Side-chain changes in a minibinder against an SRPBCC family protein

The target was an SRPBCC family protein from Actinomycetes.

Target sequence: MAGVTVERTVRCTPEEFLALVMDAERYAKIDDKLGHIDWVHRDGDVTQFKFRSRLPGLPGPAPKVVSRMRLTPGERVDIEYAPPPHNRLVRRLSTFAASFVCEPAEDGTKVTRSVEIGFPPALRWLAEPLLRRALRRDVEREIDGAKALLERRK

Starting minibinder sequence: PPPPPSEEEQEEEEEEEEEEYAASMMEYASEIIERIESSSDEDDPDVQEEYFILMILYLIFLLLLLFP

Modelled complex:
Amino acid sequence: MAGVTVERTVRCTPEEFLALVMDAERYAKIDDKLGHIDWVHRDGDVTQFKFRSRLPGLPGPAPKVVSRMRLTPGERVDIEYAPPPHNRLVRRLSTFAASFVCEPAEDGTKVTRSVEIGFPPALRWLAEPLLRRALRRDVEREIDGAKALLERRK
Amino acid sequence: PPPPPSEEEQEEEEEEEEEEYAASMMEYASEIIERIESSSDEDDPDVQEEYFILMILYLIFLLLLLFP
């Protein structure tokens, strides 16, 4: 299991940060892990979107993923693979869980971004070491980009 | 909003994407093999890295074929 958690204080409201997260096309401009988006479907507090994935540090072609994001207003977004029949390929190769958690802070919002990716035993020996170091740098870059975007408009 | 695709349509889409991914993986592996075969220096770190990449691709291919 390769996992990372990054915290940053962002000069925005929790609602503003989480609205950016739920806007997959906008967030994909910040996060290189999201490639071309095939479609986005939002139903209330749930967004699903299909995209070409990119995992930092792992070579070769990357599969398409359908992610499901669930918003808890003002508090968090939880992210997982969309359920079957979606993601048949990626579920054979990996497990995935991620989140954004917002807490009020004196100077804005403390945002905690978490990403966890697991691989089956056959791939674990090769994939986790490559991913483990690259993932933290990538997630730090991602969240710093989101911070810069949201603070620039103020 | 448009209606969501049926489960049968989603399954067909997933099968097509699995085939596309497998083809991309085979194409990428072929490019690596050509670079390795054109190299005369087996001890070159770049060649050793490409053998490592081929091993990863081979394991992914086995997972896709042997564990549906």

Nothing here was measured in an experiment: all structures and effects on binding were computed predictions.

1. The first round made the changes E17Y/E20P in the binder's first helix, where E17 formed a salt bridge with target K50 and E20 with target R52. The variant was inferior by the score, so the starting sequence remained the working design. It could not be placed reliably on the target. Both charges were gone, and proline, which cannot donate a backbone hydrogen bond, may also have disturbed the helix.

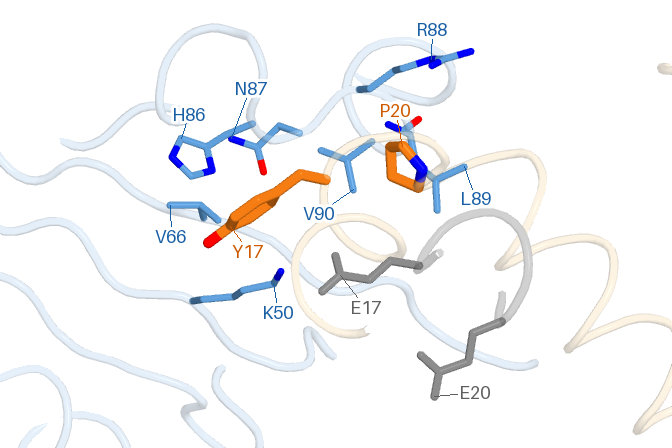
E17Y/E20P laid onto the earlier design's pose near target K50 and H86 to V90, with old side chains gray, new ones orange and target residues blue. Only one of the repeated predictions is pictured each time, with dashes for its possible hydrogen bonds; the discussion ignores those that don't recur across predictions.

2. F52Y added a hydroxyl to a ring in the binder's second helix that rested against target L126 and L130. The modelled interface improved, and the change was kept. Y52 retained both leucine contacts and formed a hydrogen bond to the backbone of L126, probably anchoring the ring without sacrificing its packing.

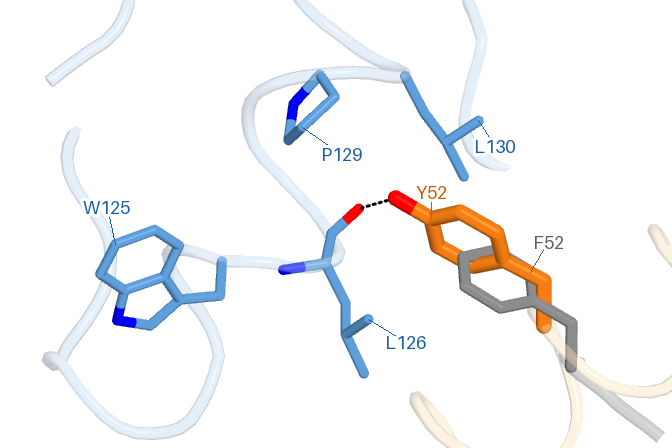
F52Y beside target W125, L126, P129 and L130.

3. L57Y/L65A replaced two second-helix leucines that had no consistent contact with the target. The result was superior by the score and became the working design. Y57 lay against target L58 and P61 and hydrogen-bonded to the backbone of P59 and P61, while A65 found no partner. The tyrosine's hold on this loop was the likelier explanation, though neither change was tested alone.

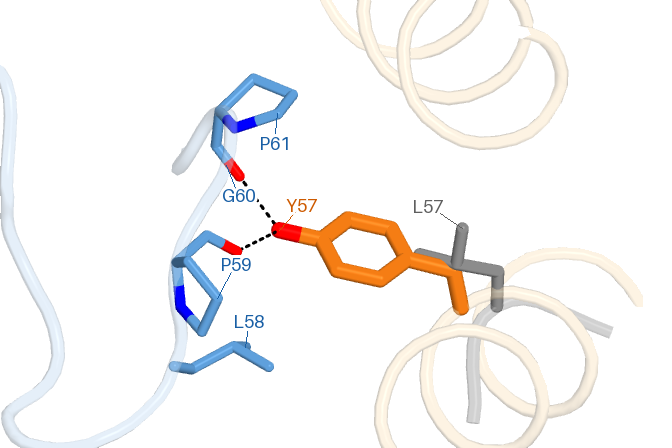
L57Y at the target loop from L58 to P61.

4. In E18Q/Y52L, the old glutamate paired with target R88 and touched L89, while the tyrosine engaged the side chains and backbone of target L126 and L130. The modelled interface deteriorated, and both changes were dropped. Q18 and L52 still met those leucines, but the salt bridge and hydrogen bonds disappeared. Either loss could have been responsible.

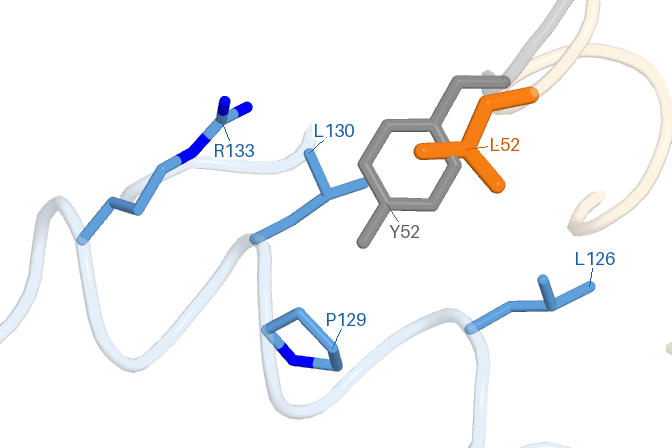
Y52L with target L126, P129, L130 and R133.

5. E17D/I56T altered a glutamate that bridged to target K50 and K64 near the like-charged D38, and an isoleucine set among target L58, L126 and L130. Being inferior by the score, the pair was discarded. D17 kept the salt bridges, whereas T56 reached only L126. A smaller, polar side chain probably suited this leucine cluster poorly.

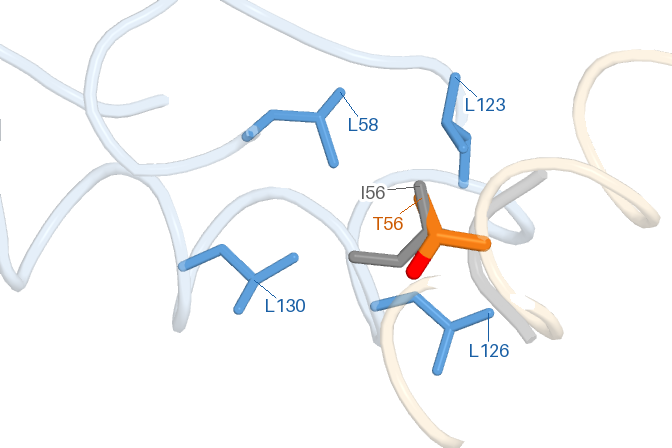
I56T among target L58, L123, L126 and L130.

6. Before E14N/Y28T/E49W, binder E14 touched target H86, Y28 covered target P59 to P61, and E49 paired with target R133. The modelled interface deteriorated, leaving the working design as it was. N14 shifted to target R88 and the backbone of P85, T28 reached only P61, and W49 traded the salt bridge for contact with target L130. Reduced loop coverage and the lost charge pair were both plausible costs.

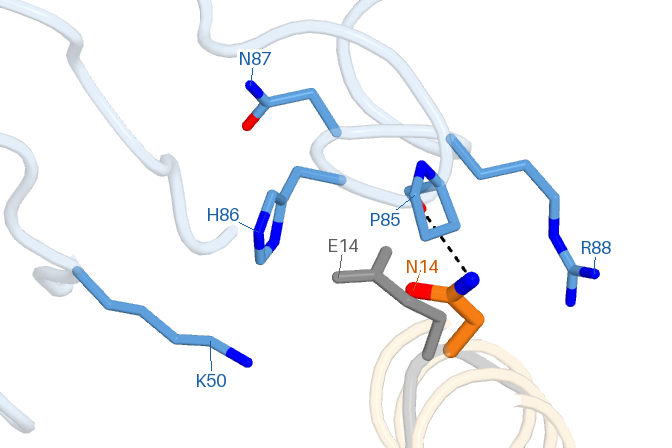
E14N near target K50 and P85 to R88.

7. E13R/S24D reversed a charge that paired with target K50 and replaced a serine lying against target P61. By the score there was essentially no difference, and the changes were not adopted. D24 still touched P61, while R13 sat near the positive charges of target K50 and K64. The contacts did not explain why this apparent repulsion was tolerated.

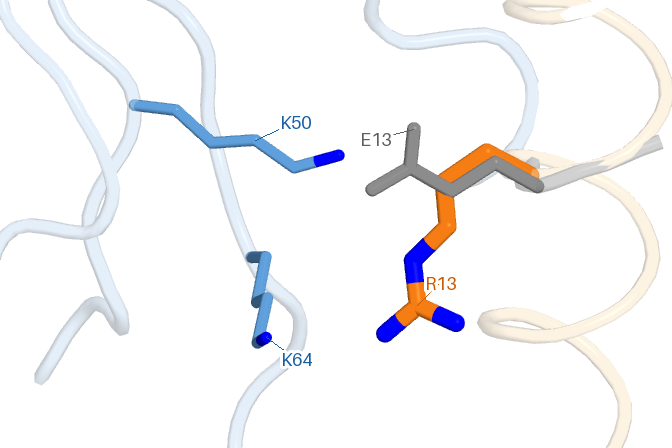
E13R beside target K50 and K64.

8. Q10A/Y52I/I60K involved binder contacts with target P85, with L126 and L130, and with L93 and L123, respectively. This variant proved inferior by the score and was set aside. A10 and K60 kept their neighbours, but I52 touched only L126 and made no hydrogen bonds. Removing the tyrosine and placing a charge among leucines could each have hurt.

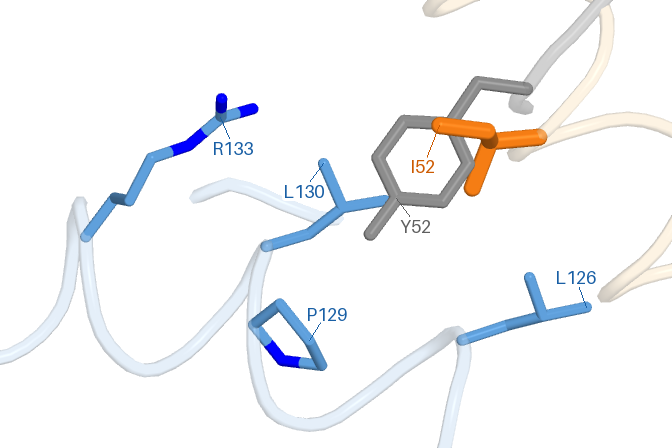
Y52I facing target L126, P129, L130 and R133.

9. P4R/E17D replaced a binder loop proline with no lasting target contact and shortened the glutamate facing target K50 and K64. The modelled interface held about level, and the working design was retained. R4 only grazed target D43, and D17 preserved the salt bridges. Either acid therefore seemed acceptable at position 17, which pointed to I56T as the likelier liability in round 5.

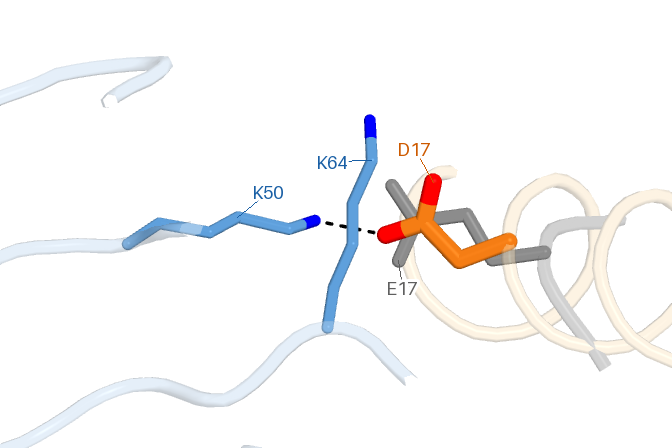
E17D with target K50 and K64.

10. P4V/I56F changed the same proline together with the isoleucine nestled among target L58, L126 and L130. The modelled interface deteriorated, and neither change was kept. V4 reached target W39 and H41, and F56 gained target L123 and A127 but lost L130. Binder I53 also lost contact with L58 and L130, suggesting that the larger ring disturbed the packing around it.

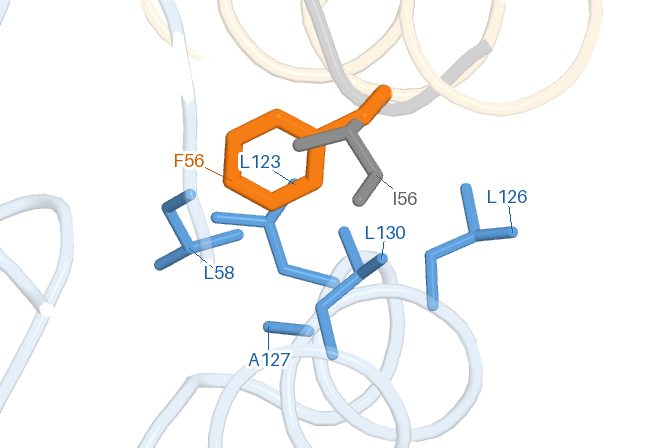
I56F amid target L58, L123, L126, A127 and L130.

11. Q10V/L59E replaced a glutamine resting on target P85 and a leucine touching target L123 and L126. Superior by the score, this variant became the working design. V10 contacted both P85 and H86, E59 retained only L126, and binder E20 formed a salt bridge with target R52. Valine may have fitted the proline and histidine rings better, but its share of the gain could not be separated.

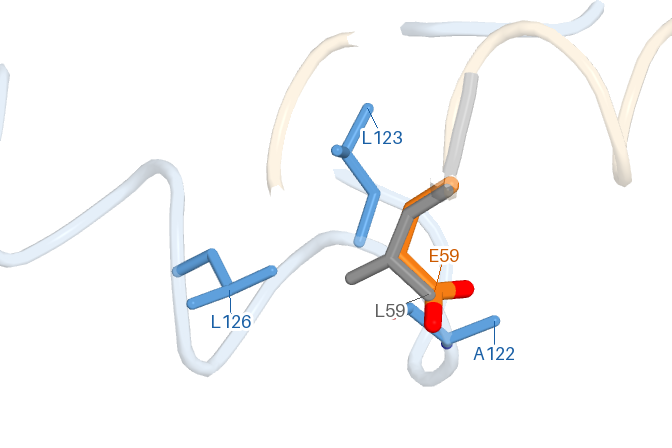
L59E next to target A122, L123 and L126.

12. The next changes were M25I/L63V/L64I. Binder M25 brushed target P61, L63 met target L93 and L123, and L64 touched target L89 and L93 while its backbone hydrogen-bonded to R92. The modelled interface improved, and all three were carried forward. I25 remained marginal, V63 lay against R92 and L93, and I64 kept only L89. Binder Y21 gained a hydrogen bond to the P61 backbone, perhaps reflecting a small resettling, but the contacts gave no clear explanation.

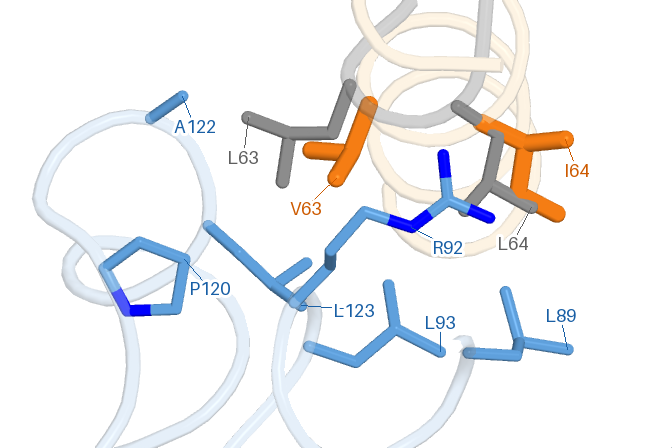
L63V/L64I near target L89, R92, L93 and L123.

13. Y52L/M55W exchanged the tyrosine engaging target L126, L130 and now R133, and a methionine lying on target W125 and L126. The variant was inferior by the score and was not kept. W55 had the same partners as before, while L52 lost R133 and the backbone hydrogen bonds. As in rounds 4 and 8, hydrophobic packing alone seemed a poor substitute for tyrosine, although other changes were present each time.

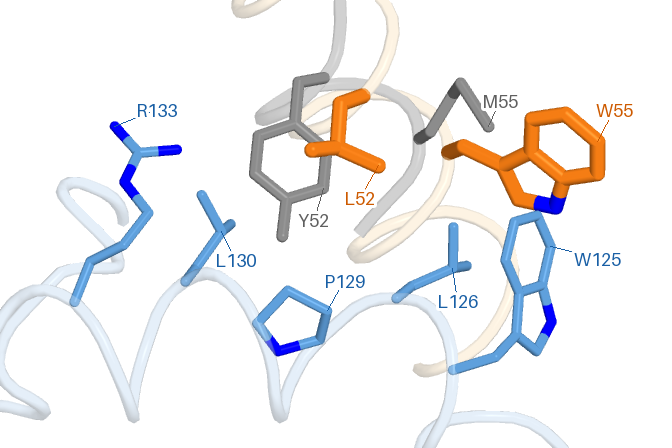
Y52L/M55W beside target W125, L126, P129, L130 and R133.

14. E17D/P68L shortened the acid paired with target K50 and K64 and replaced the binder's terminal proline, which skimmed target R92. The modelled interface deteriorated, so the working design stood. D17 kept its salt bridges, L68 made no stable contact, and the backbone of binder F67 lost its hydrogen bond to R92. Given round 9, the altered tail was the more probable cause.

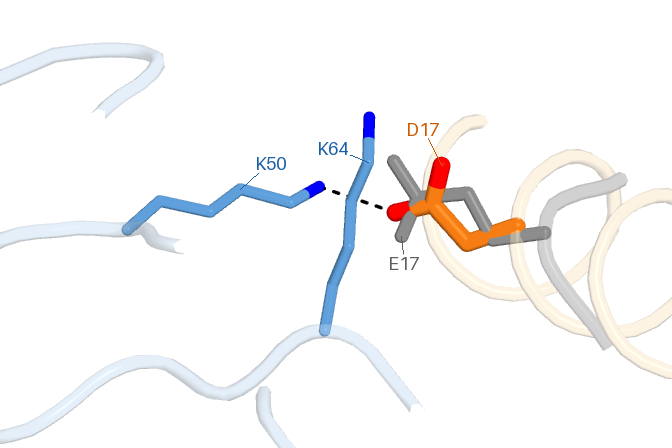
E17D opposite target K50 and K64.

15. E14L/E18K/Y28V changed three first-helix residues. E14 touched target H86 and hydrogen-bonded to the backbone of N87 and R88, E18 paired with target R88 and R92, and Y28 covered target P59 to P61. The variant was far inferior by the score and was rejected. L14 and K18 made only packing contacts, and V28 scarcely reached P61. Lost hydrogen bonds, a reversed charge near arginines and an uncovered loop may all have contributed.

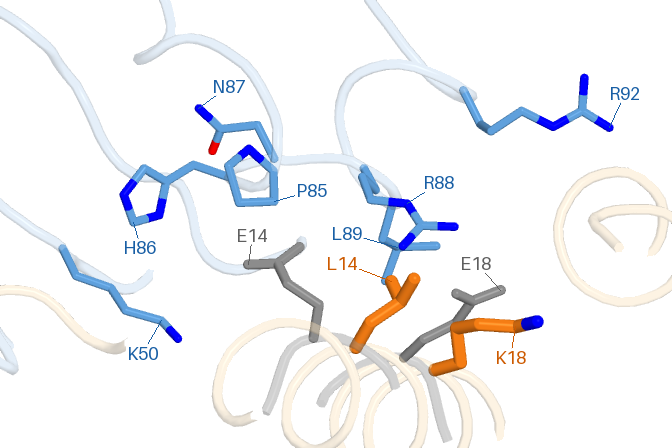
E14L/E18K with target K50, P85 to L89, and R92.

16. In E11A/E15F/I56Y, the old residues respectively touched target P85, paired with R88, and sat among L58, L126 and L130. The modelled interface deteriorated sharply, and the changes were dropped. A11 and F15 had no steady partners, while Y56 exchanged L130 for target A127 and binder I53 lost L58. This echoed round 10 and suggested a poor fit for rings at position 56, possibly compounded by the missing salt bridge.

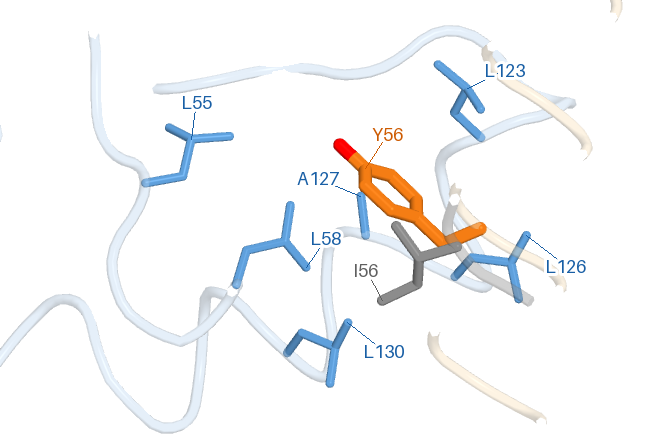
I56Y among target L58, L123, L126, A127 and L130.

17. E14Q/I25V/P68E neutralized the glutamate engaging target H86 to R88 and changed residues in glancing contact with target P61 and R92. It was inferior by the score, and the working design stayed. Q14 kept the backbone hydrogen bonds and added one to target P85, while V25 and E68 remained peripheral. These local contacts did not explain the decline, though binder Y52 and I53 lost contacts farther away.

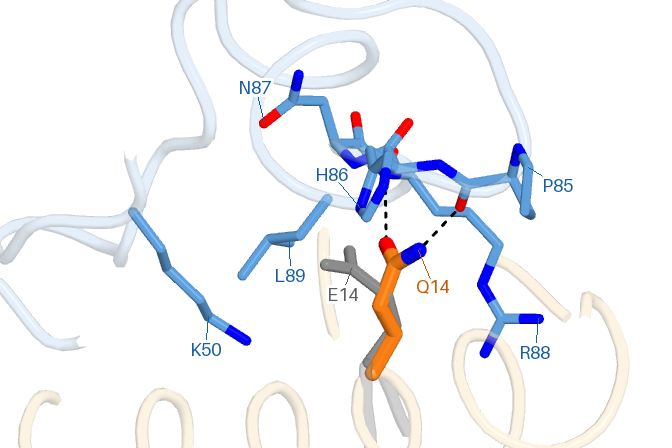
E14Q near target K50 and P85 to L89.

18. E7L/I53R/P68W replaced a glutamate against target P85, an isoleucine against target L58 and P59, and the proline skimming target R92. The modelled interface deteriorated greatly, and none was retained. L7 and W68 made much the same contacts as their predecessors, but R53 lost L58 and binder Y28 lost P59. A long, charged side chain probably fitted this nonpolar patch badly, although it was not tested alone.

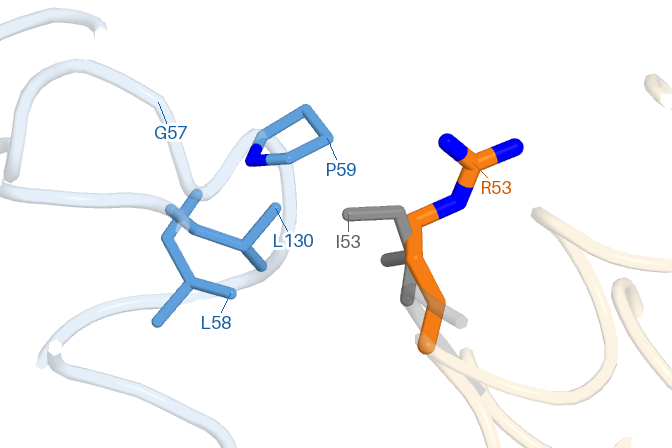
I53R beside target G57, L58, P59 and L130.

The best design overall came from round 12 and carried Q10V/M25I/F52Y/L57Y/L59E/L63V/L64I/L65A. It was far superior to the start by the score, and its interface was predicted with confidence.

Final sequence: PPPPPSEEEVEEEEEEEEEEYAASIMEYASEIIERIESSSDEDDPDVQEEYYILMIYYEIFLVIALFP

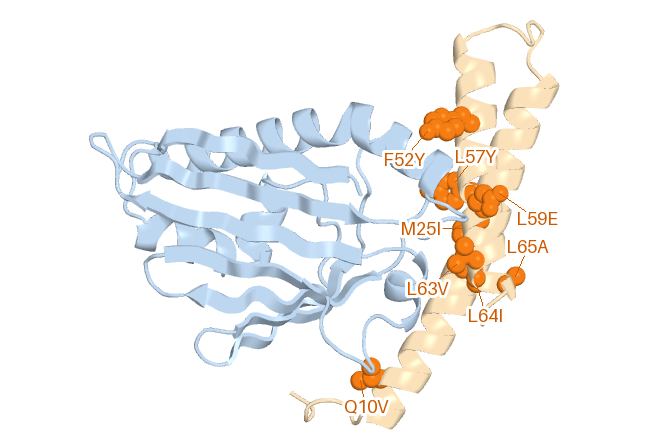
The final complex, with the target pale blue, the binder pale orange and side chains that differ from the start shown as orange spheres.

Against this target, the predictions favored an acidic face on the binder's first helix: E15 and E18 toward target R88, E18 also toward R92, E14 at the backbone of target N87 and R88, and an acid at position 17 toward target K50 and K64. The charge at binder position 13 seemed less important. They also favored tyrosines where a ring could pack while its hydroxyl reached exposed backbone. Binder Y52 at target L126 and L130 was the only case isolated by a single change, but Y21 and Y57 did the same around target P61, with Y28 adding cover for that loop.

The target's leucine-rich surface appeared best matched by branched aliphatic side chains, namely binder I53, I56, I60, V63 and I64. Judging from combined changes, the predictions favored avoiding aromatic or small polar residues at binder position 56, positive charges at 18, 53 and 60, smaller replacements for Y28 and Y52, substitutions at E14 and P68, and proline within the first helix.